Q: What chemical problem does this site on CutA, the divalent-cation tolerance protein from Verrucomicrobiota, pose for a nanobody?

A: It mixes aliphatic side chains on a helix, aromatic rings on strands, and many acidic groups. A binder has to cover the greasy parts while compensating polar groups for the water they lose. Every structure and outcome here is computed, and none is measured.

Q: The target sequence is: MKADLYIGFTTCETEQDAISLIDKLLEKSLIACGQIDGPILSKYSWGGEIKSEKEWRIILKFKISAKSEVLNIILIQHKYENPEWLCLPAESTKEYAAWVNQTTQEG

The starting nanobody is: EVQLVESGGGLVQPGRSLTLSCAASGFTVSDYRMGWYRQAPGKQRELVAAIIGGAIAYIDSVRGRFTISRDNAKNSIYLQMNSLRPEDTALYYCARSKTNAPRARRKLYWGQGTQVTVSS

Co-folded model of the target and the binder:
């Protein structure tokens, strides 16, 4: 599959942290769109126990060439020591992909 | 026991270079998020560069001038600082995350720090 753009995923402890991260990425023209979904319930194993926490999910849309720069901001600004980062290639419509590329050209 | 020992600081003129070293013991550096932080007089300690697995990140003010690296055989991390400016003057700390757990809040083990002074 040939990718037209990337979708990136991470989660934050608070909605404000998610808003701040998206605002920084938009300010730097690194993403076309940041969406916040939440609160979500995260269940996971750690230290021999099942943990359960509320989080806020961030969904990012950005052009292929921005991937390294987006990750740089995630690693600097994210409040977690080991944050989730998943980056998936996505097929899109021509018009939407053009908008993603056009709106992030200045970055 | 976790130990982080920084070295390589000093007094240098603007435009010159320094390499900071952090020798780690009690853990394997590649297993944890490692970073360099700095604290200028009267300011809060700030992250400068981080390395986690194969990923590296820098704050904007040092990008292109500083390079973080890791040498697994020597169990060490380094900060190559080129084109030094007076505003880079600070006490520089090596840091390791206290845990590599997902969703863990920022808590760090610190070294004692090494002073970098950039002045003409």
């Amino acid at each position: 599959m040939k990718a037209d753009l990337y979708i990136g995923f991470t989660t934050c402890e608070t909605e404000q942290d998610a808003i701040s991260l998206i605002d920084k990425l938009l300010e730097k023209s690194l993403i076309a769109c940041g969406q916040i979904d939440g609160p979500i319930l995260s269940k996971y194993s750690w230290g021999g126990e099942i943990k359960s926490e509320k989080e806020w999910r961030i969904i990012l849309k950005f052009k292929i060439s921005a991937k390294s720069e987006v990750l740089n901001i995630i690693l600097i600004q994210h409040k977690y020591e080991n944050p989730e980062w998943l980056c998936l290639p996505a097929e899109s419509t021509k018009e939407y992909a053009a908008w993603v590329n056009q709106t992030t050209q200045e970055g | 026991e976790v130990q982080l020992v920084e070295s390589g600081g000093g007094l240098v003129q603007p435009g010159r270079s320094l390499t900071l070293s952090c020798a780690a013991s009690g853990f394997t550096v590649s297993d944890y998020r490692m970073g360099w932080y700095r604290q200028a007089p009267g300011k809060q300690r700030e992250l400068v560069a981080a390395i986690i697995g194969g990923a590296i990140a820098y704050i904007d003010s040092v990008r292109g001038r500083f390079t973080i690296s890791r040498d697994n055989a020597k169990n060490s991390i380094y900060l190559q600082m080129n084109s030094l400016r007076p505003e880079d003057t600070a006490l520089y700390y090596c840091a390791r995350s206290k845990t590599n757990a997902p969703r863990a809040r920022r808590k760090l083990y610190w070294g004692q720090g090494t002073q970098v002074t950039v002045s003409s």

Numbering is sequential along each chain, with no antibody scheme. Where does the nanobody sit?

A: Its CDR2 lies against the target helix bearing N72, L75 and I76. Its CDR3 reaches target Y44, W46 and E55 and follows the loop around E81. Each round changes the nanobody's parent sequence, meaning the best design so far.

Q: Describe the effect of A to Y at position 101, R to I at position 103 and L to R at position 108.

A: Predicted affinity falls sharply. Binder Y101 gains a hydrogen bond to target Y44, and R108 a salt bridge to target E81. However, I103 cannot keep the bridge to target E55, and binder P102 leaves target Y44 and W46, losses that may outweigh the gains.

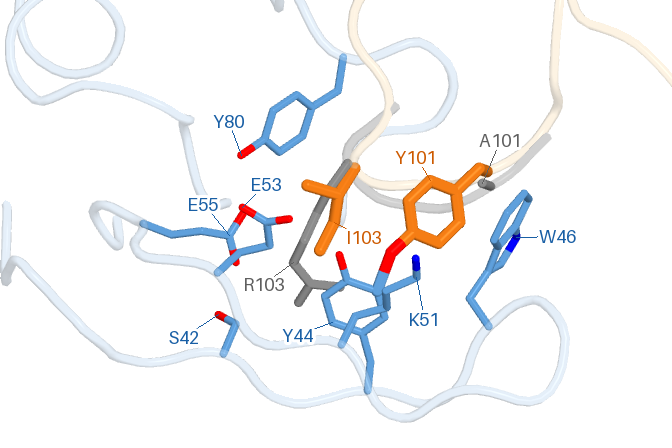
R to I at position 103 and A to Y at position 101 near target Y44, W46 and E55, with old side chains gray, new ones orange and target residues blue. Dashes in these pictures mark polar contacts in a single prediction; the text counts only contacts that most of the models share.

Q: What consequence do S to A at position 97 and T to S at position 99 have?

A: Predicted binding becomes stronger, and both changes carry forward. Position 97 still rests against target E81, position 99 stops grazing target W46, and binder R106 gains a salt bridge to E81. The smaller side chains may let CDR3 settle better.

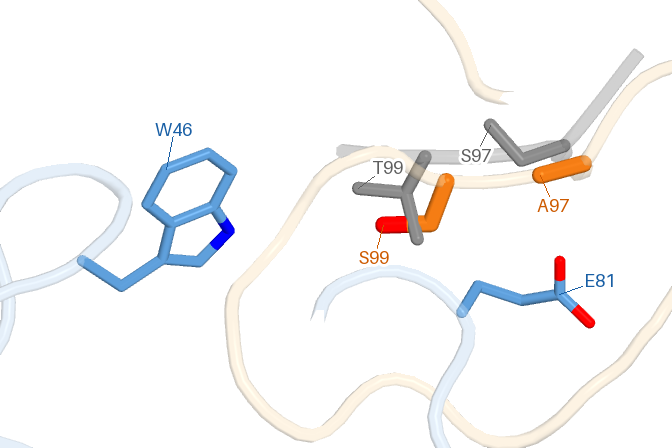
S to A at position 97 and T to S at position 99, near target W46 and E81.

Q: Do Y to W at position 58 and P to L at position 102 reduce affinity?

A: Yes, predicted affinity decreases. The tryptophan adds packing against target N72, but the leucine misses target Y44, which proline reaches. Binder I59 also leaves target I76, and binder N100 loses its backbone hydrogen bond to target N82.

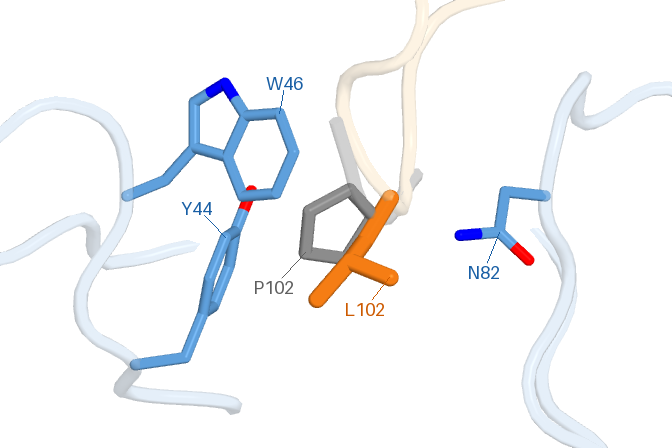
P to L at position 102, near target Y44, W46 and N82.

Q: Do A to S at position 97, S to T at position 99 and R to P at position 103 help or hurt?

A: They hurt badly in the prediction, leaving no reliable placement. This is the starting sequence apart from P103, which implicates the proline. It cannot pair with target E55 and may distort CDR3.

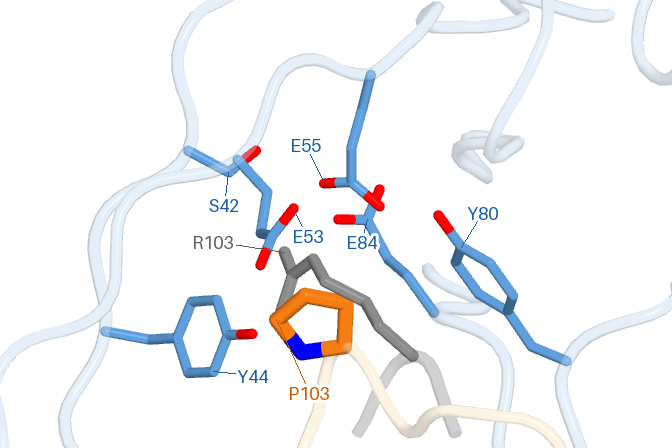
R to P at position 103, near target Y44, E55 and Y80.

Q: With A to D at position 57, A to I at position 97 and A to I at position 101, is less affinity retained?

A: Yes, far less is predicted, and the binding geometry is uncertain. In the parent sequence, A57 nestles against target N72, L75 and I76, where burying a charge could be costly. Either isoleucine might also crowd the interface.

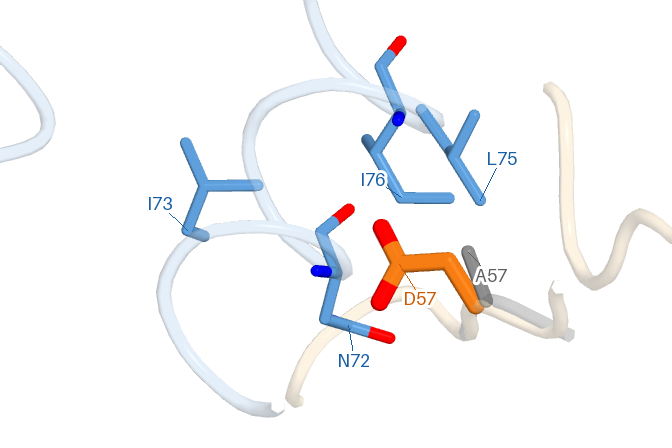
A to D at position 57, laid onto the parent sequence's pose near target N72, L75 and I76.

Q: Describe the effect of R to E at position 103 and R to E at position 106.

A: Predicted affinity falls steeply, with no convincing complex. The arginines pair with target E55 and E81 respectively, so glutamates probably turn attraction into repulsion.

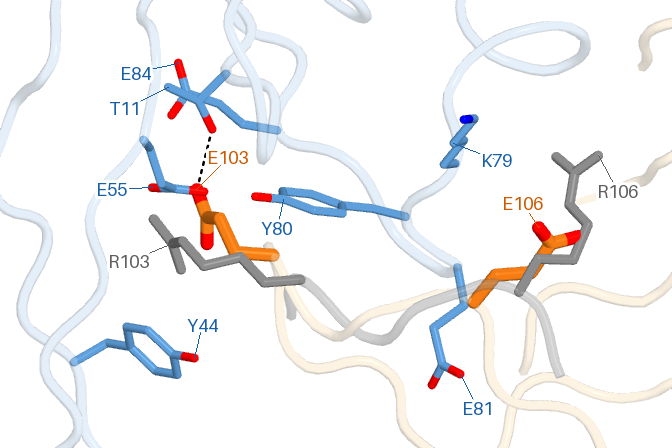
R to E at positions 103 and 106, near target E55 and E81.

Q: What follows from A to I at position 55, N to L at position 100 and R to M at position 103?

A: Modelled binding becomes weaker. The isoleucine gains packing against target L75, and the leucine keeps the backbone bond to target N82. Methionine still lies against target Y44, E55 and Y80 but forms no salt bridge, a plausible cost.

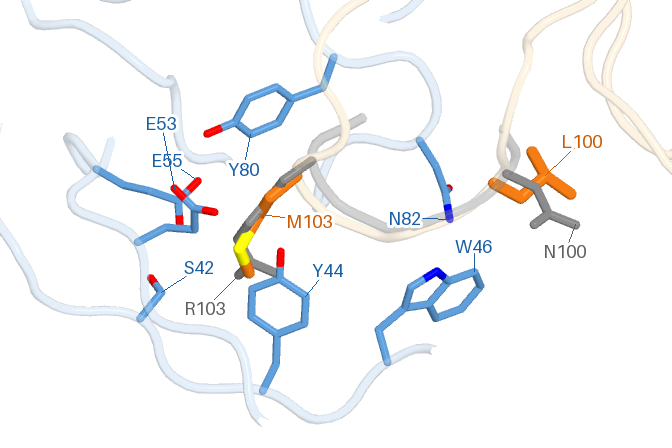
R to M at position 103 and N to L at position 100, near target E55 and N82.

Q: Do R to K at position 33 and A to T at position 57 reduce affinity?

A: Yes, predicted affinity decreases greatly. Lysine keeps a salt bridge to target E81 but loses the hydrogen bond to target L75's backbone. Binder positions 47, 57, 58 and 59 all lose contacts with the helix, suggesting that branched threonine fits poorly there.

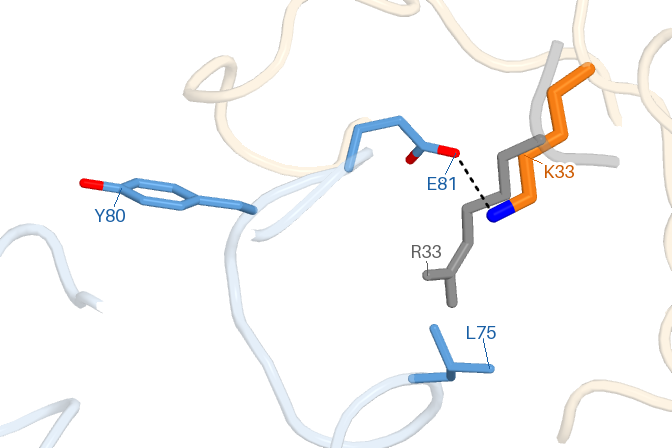
R to K at position 33, near target L75, Y80 and E81.

Q: Do Y to K at position 58, I to V at position 59 and A to R at position 104 help or hurt?

A: They hurt predicted binding severely. Positions 58 and 104 keep their backbone bonds, but the shorter valine only grazes target I76, and binder A57 leaves target N72. Target E81 trades binder R33 for K98 and S99. Looser helix packing may be responsible.

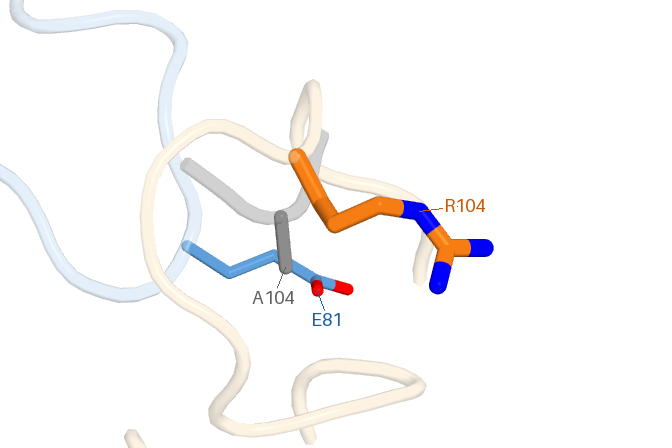
A to R at position 104, near target E81.

Q: With A to V at position 97, P to N at position 102 and R to H at position 103, is less affinity retained?

A: No, about the same is predicted, so the parent sequence stays. Valine still meets target E81, which again swaps binder R33 for K98 and S99. Asparagine exchanges aromatic packing for a hydrogen bond to target N82's backbone. Histidine hydrogen-bonds to target E55, perhaps standing in for the salt bridge.

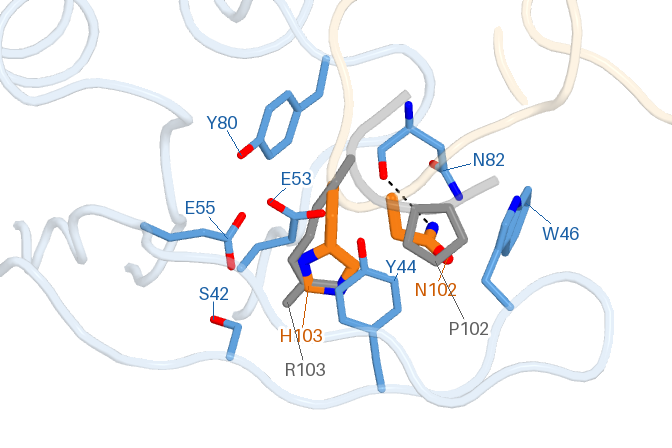
R to H at position 103 and P to N at position 102, near target Y44, E55 and N82.

Q: Describe the effect of I to F at position 59 and A to Y at position 101.

A: Predicted affinity falls a long way. The tyrosine hydrogen-bonds to target Y44, but the phenylalanine hardly reaches target I76 despite its size. Shape may matter more than bulk, though either change could be responsible.

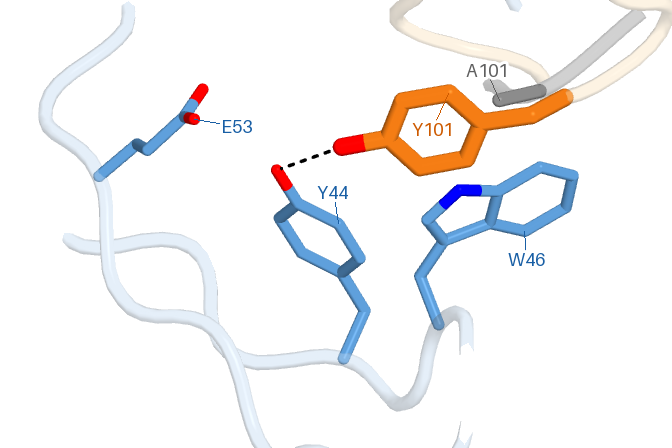
A to Y at position 101, near target Y44, W46 and E53.

Q: What consequence do A to S at position 57, R to S at position 103 and A to K at position 104 have?

A: Computed binding becomes much weaker, without a dependable pose. Serine is probably too short at 103 to reach target E55, and at 57 it brings a hydroxyl to a greasy patch.

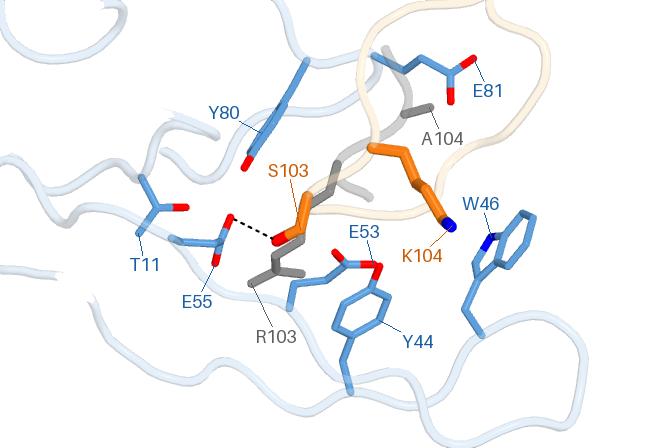
R to S at position 103 and A to K at position 104, near target E55 and E81.

Q: Do S to G at position 30, R to F at position 33 and R to H at position 103 reduce affinity?

A: No, predicted affinity increases, and all three enter the parent sequence. Histidine hydrogen-bonds to target T11 and E55 while resting on Y44. Target E81 loses its salt bridges to binder positions 33 and 106 but gains hydrogen bonds from K98 and S99. The phenylalanine only skims the target, and position 30 makes no lasting contact. No single change can take the credit.

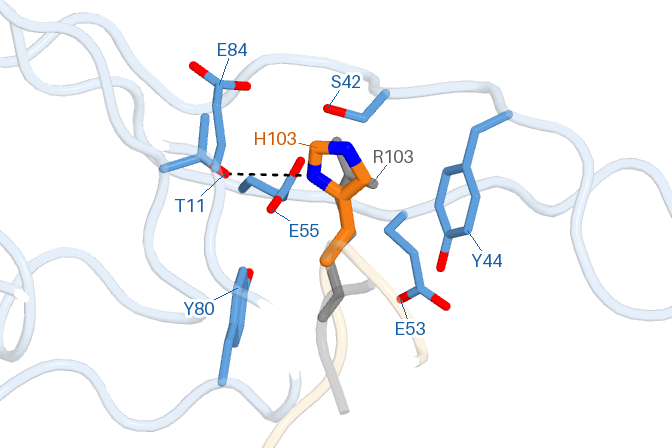
R to H at position 103, near target T11, Y44 and E55.

Q: Do N to L at position 100, A to L at position 101 and R to H at position 105 help or hurt?

A: They hurt greatly, by prediction. Both leucines add packing, L100 against target N82 and L101 against target Y44 and K51. But histidine loses arginine's salt bridges to target E13 and D17, which may matter more.

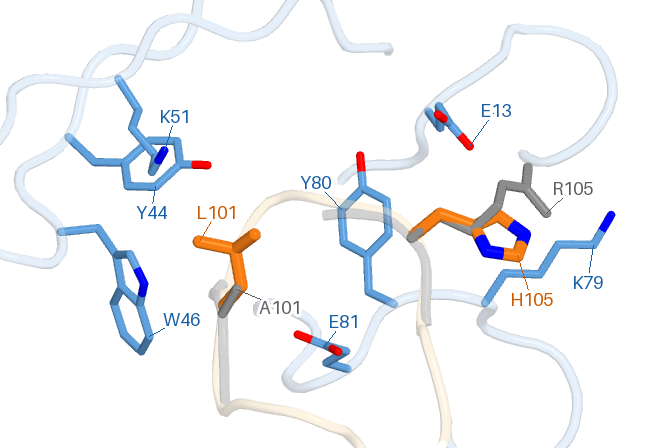
R to H at position 105 and A to L at position 101, near target E13, Y44 and W46.

Q: With A to Y at position 57, N to Q at position 100 and H to F at position 103, is less affinity retained?

A: Yes, far less is expected, and no trustworthy arrangement emerges. Tyrosine may crowd the helix, while phenylalanine cannot supply histidine's hydrogen bonds to target T11 and E55.

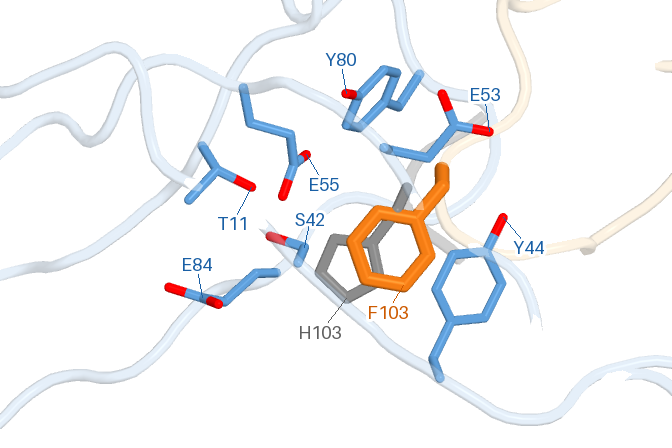
H to F at position 103, near target T11, Y44 and E55.

Q: Describe the effect of N to K at position 100, A to G at position 101 and H to P at position 103.

A: Predicted affinity plunges, and the nanobody's placement is unresolved. Glycine removes the methyl group beside target W46, and proline offers target E55 no hydrogen bond. Both could also reshape CDR3.

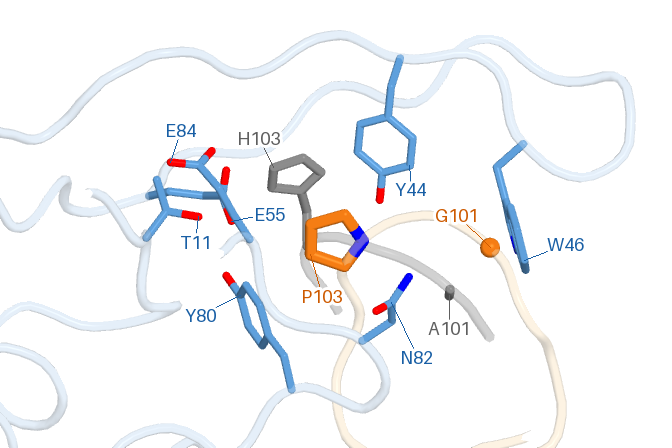
H to P at position 103 and A to G at position 101, near target W46 and E55.

Q: What follows from A to Y at position 104 and R to E at position 105?

A: Predicted binding becomes weaker. Position 104 keeps its backbone bond to target E81. The glutamate gives up the bridges to target E13 and D17 and sits near E13, which probably repels it.

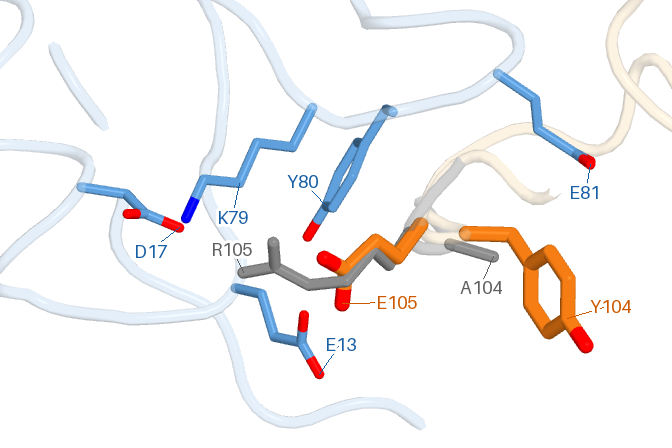
R to E at position 105 and A to Y at position 104, near target E13, D17 and E81.

Q: Do A to F at position 57 and Y to N at position 58 reduce affinity?

A: Yes, predicted affinity drops sharply, with no clear binding mode. Position 58 holds target N72 through its backbone, which asparagine could also do, so a ring in alanine's small space is the likelier cause.

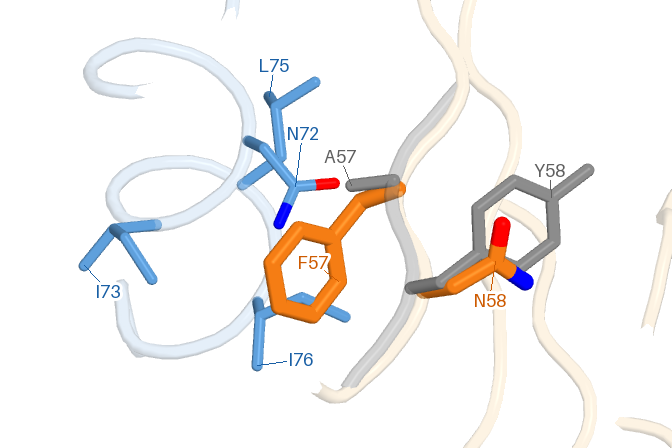
A to F at position 57 and Y to N at position 58, laid onto the parent sequence's pose near target N72, L75 and I76.

Q: Do I to T at position 56 and H to K at position 103 help or hurt?

A: They help predicted binding, and both are kept. Lysine gives up the bond to target T11 but restores the salt bridge to E55 and lies against S42, Y44 and Y80. Position 56 still only brushes the helix, while binder I52 and R63 gain packing against target L75 and N72 respectively. Either change may contribute.

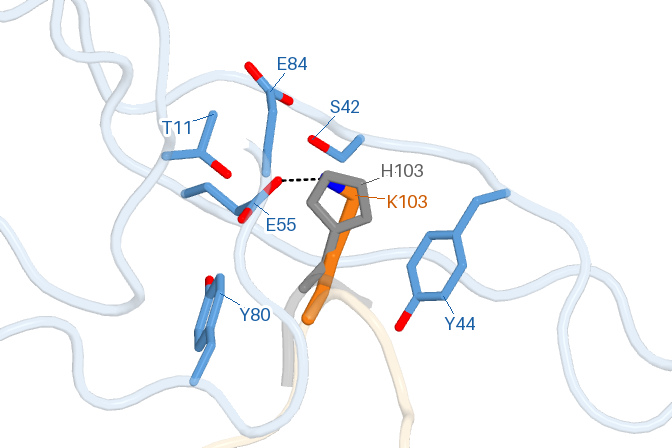
H to K at position 103, near target S42, Y44, E55 and Y80.

Q: Which design is best overall?

A: The one carrying G30, F33, T56, A97, S99 and K103. It is predicted to bind far better than the start, with a confidently modelled interface: EVQLVESGGGLVQPGRSLTLSCAASGFTVGDYFMGWYRQAPGKQRELVAAIIGGATAYIDSVRGRFTISRDNAKNSIYLQMNSLRPEDTALYYCARAKSNAPKARRKLYWGQGTQVTVSS

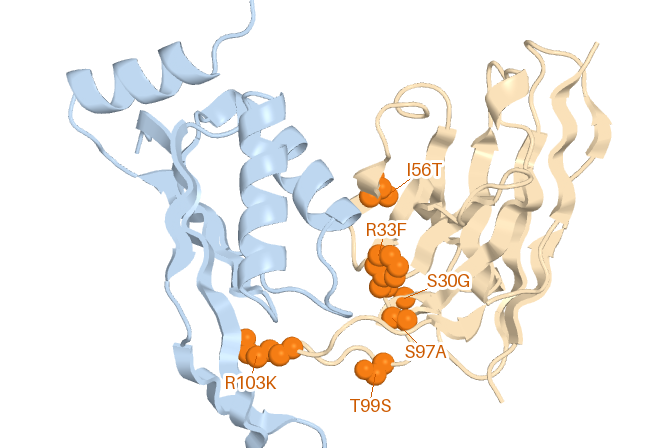
The final complex, with the target pale blue, the binder pale orange and side chains that differ from the start as orange spheres.

Q: What does this target want from a binder?

A: Against the target helix, the predictions favor a close aliphatic fit: alanine at binder position 57 and isoleucine at 59, supported by L47 and I52. Nearby, binder D60 and R63 pair with target K28 and E69.

In CDR3, they favor a side chain at 103 that both lies on target Y44 and bonds to E55. Lysine does this in the best design, and histidine and arginine also serve. They favor arginine at 105 for target E13 and D17, arginine at 106 along the target loop, small residues at 97 and 99, and compact A101 and P102 against the target's aromatic rings. Much of the hold on target E81 and N82 comes from the binder's backbone, so loop shape probably matters too.

The predictions argue against larger or polar residues at 57, bulk at 101, proline or purely greasy residues at 103, and acids facing the target's acids. Because the changes come in groups, these preferences are inferences, but added contacts repeatedly fail to rescue designs that lose helix packing or charge complementarity.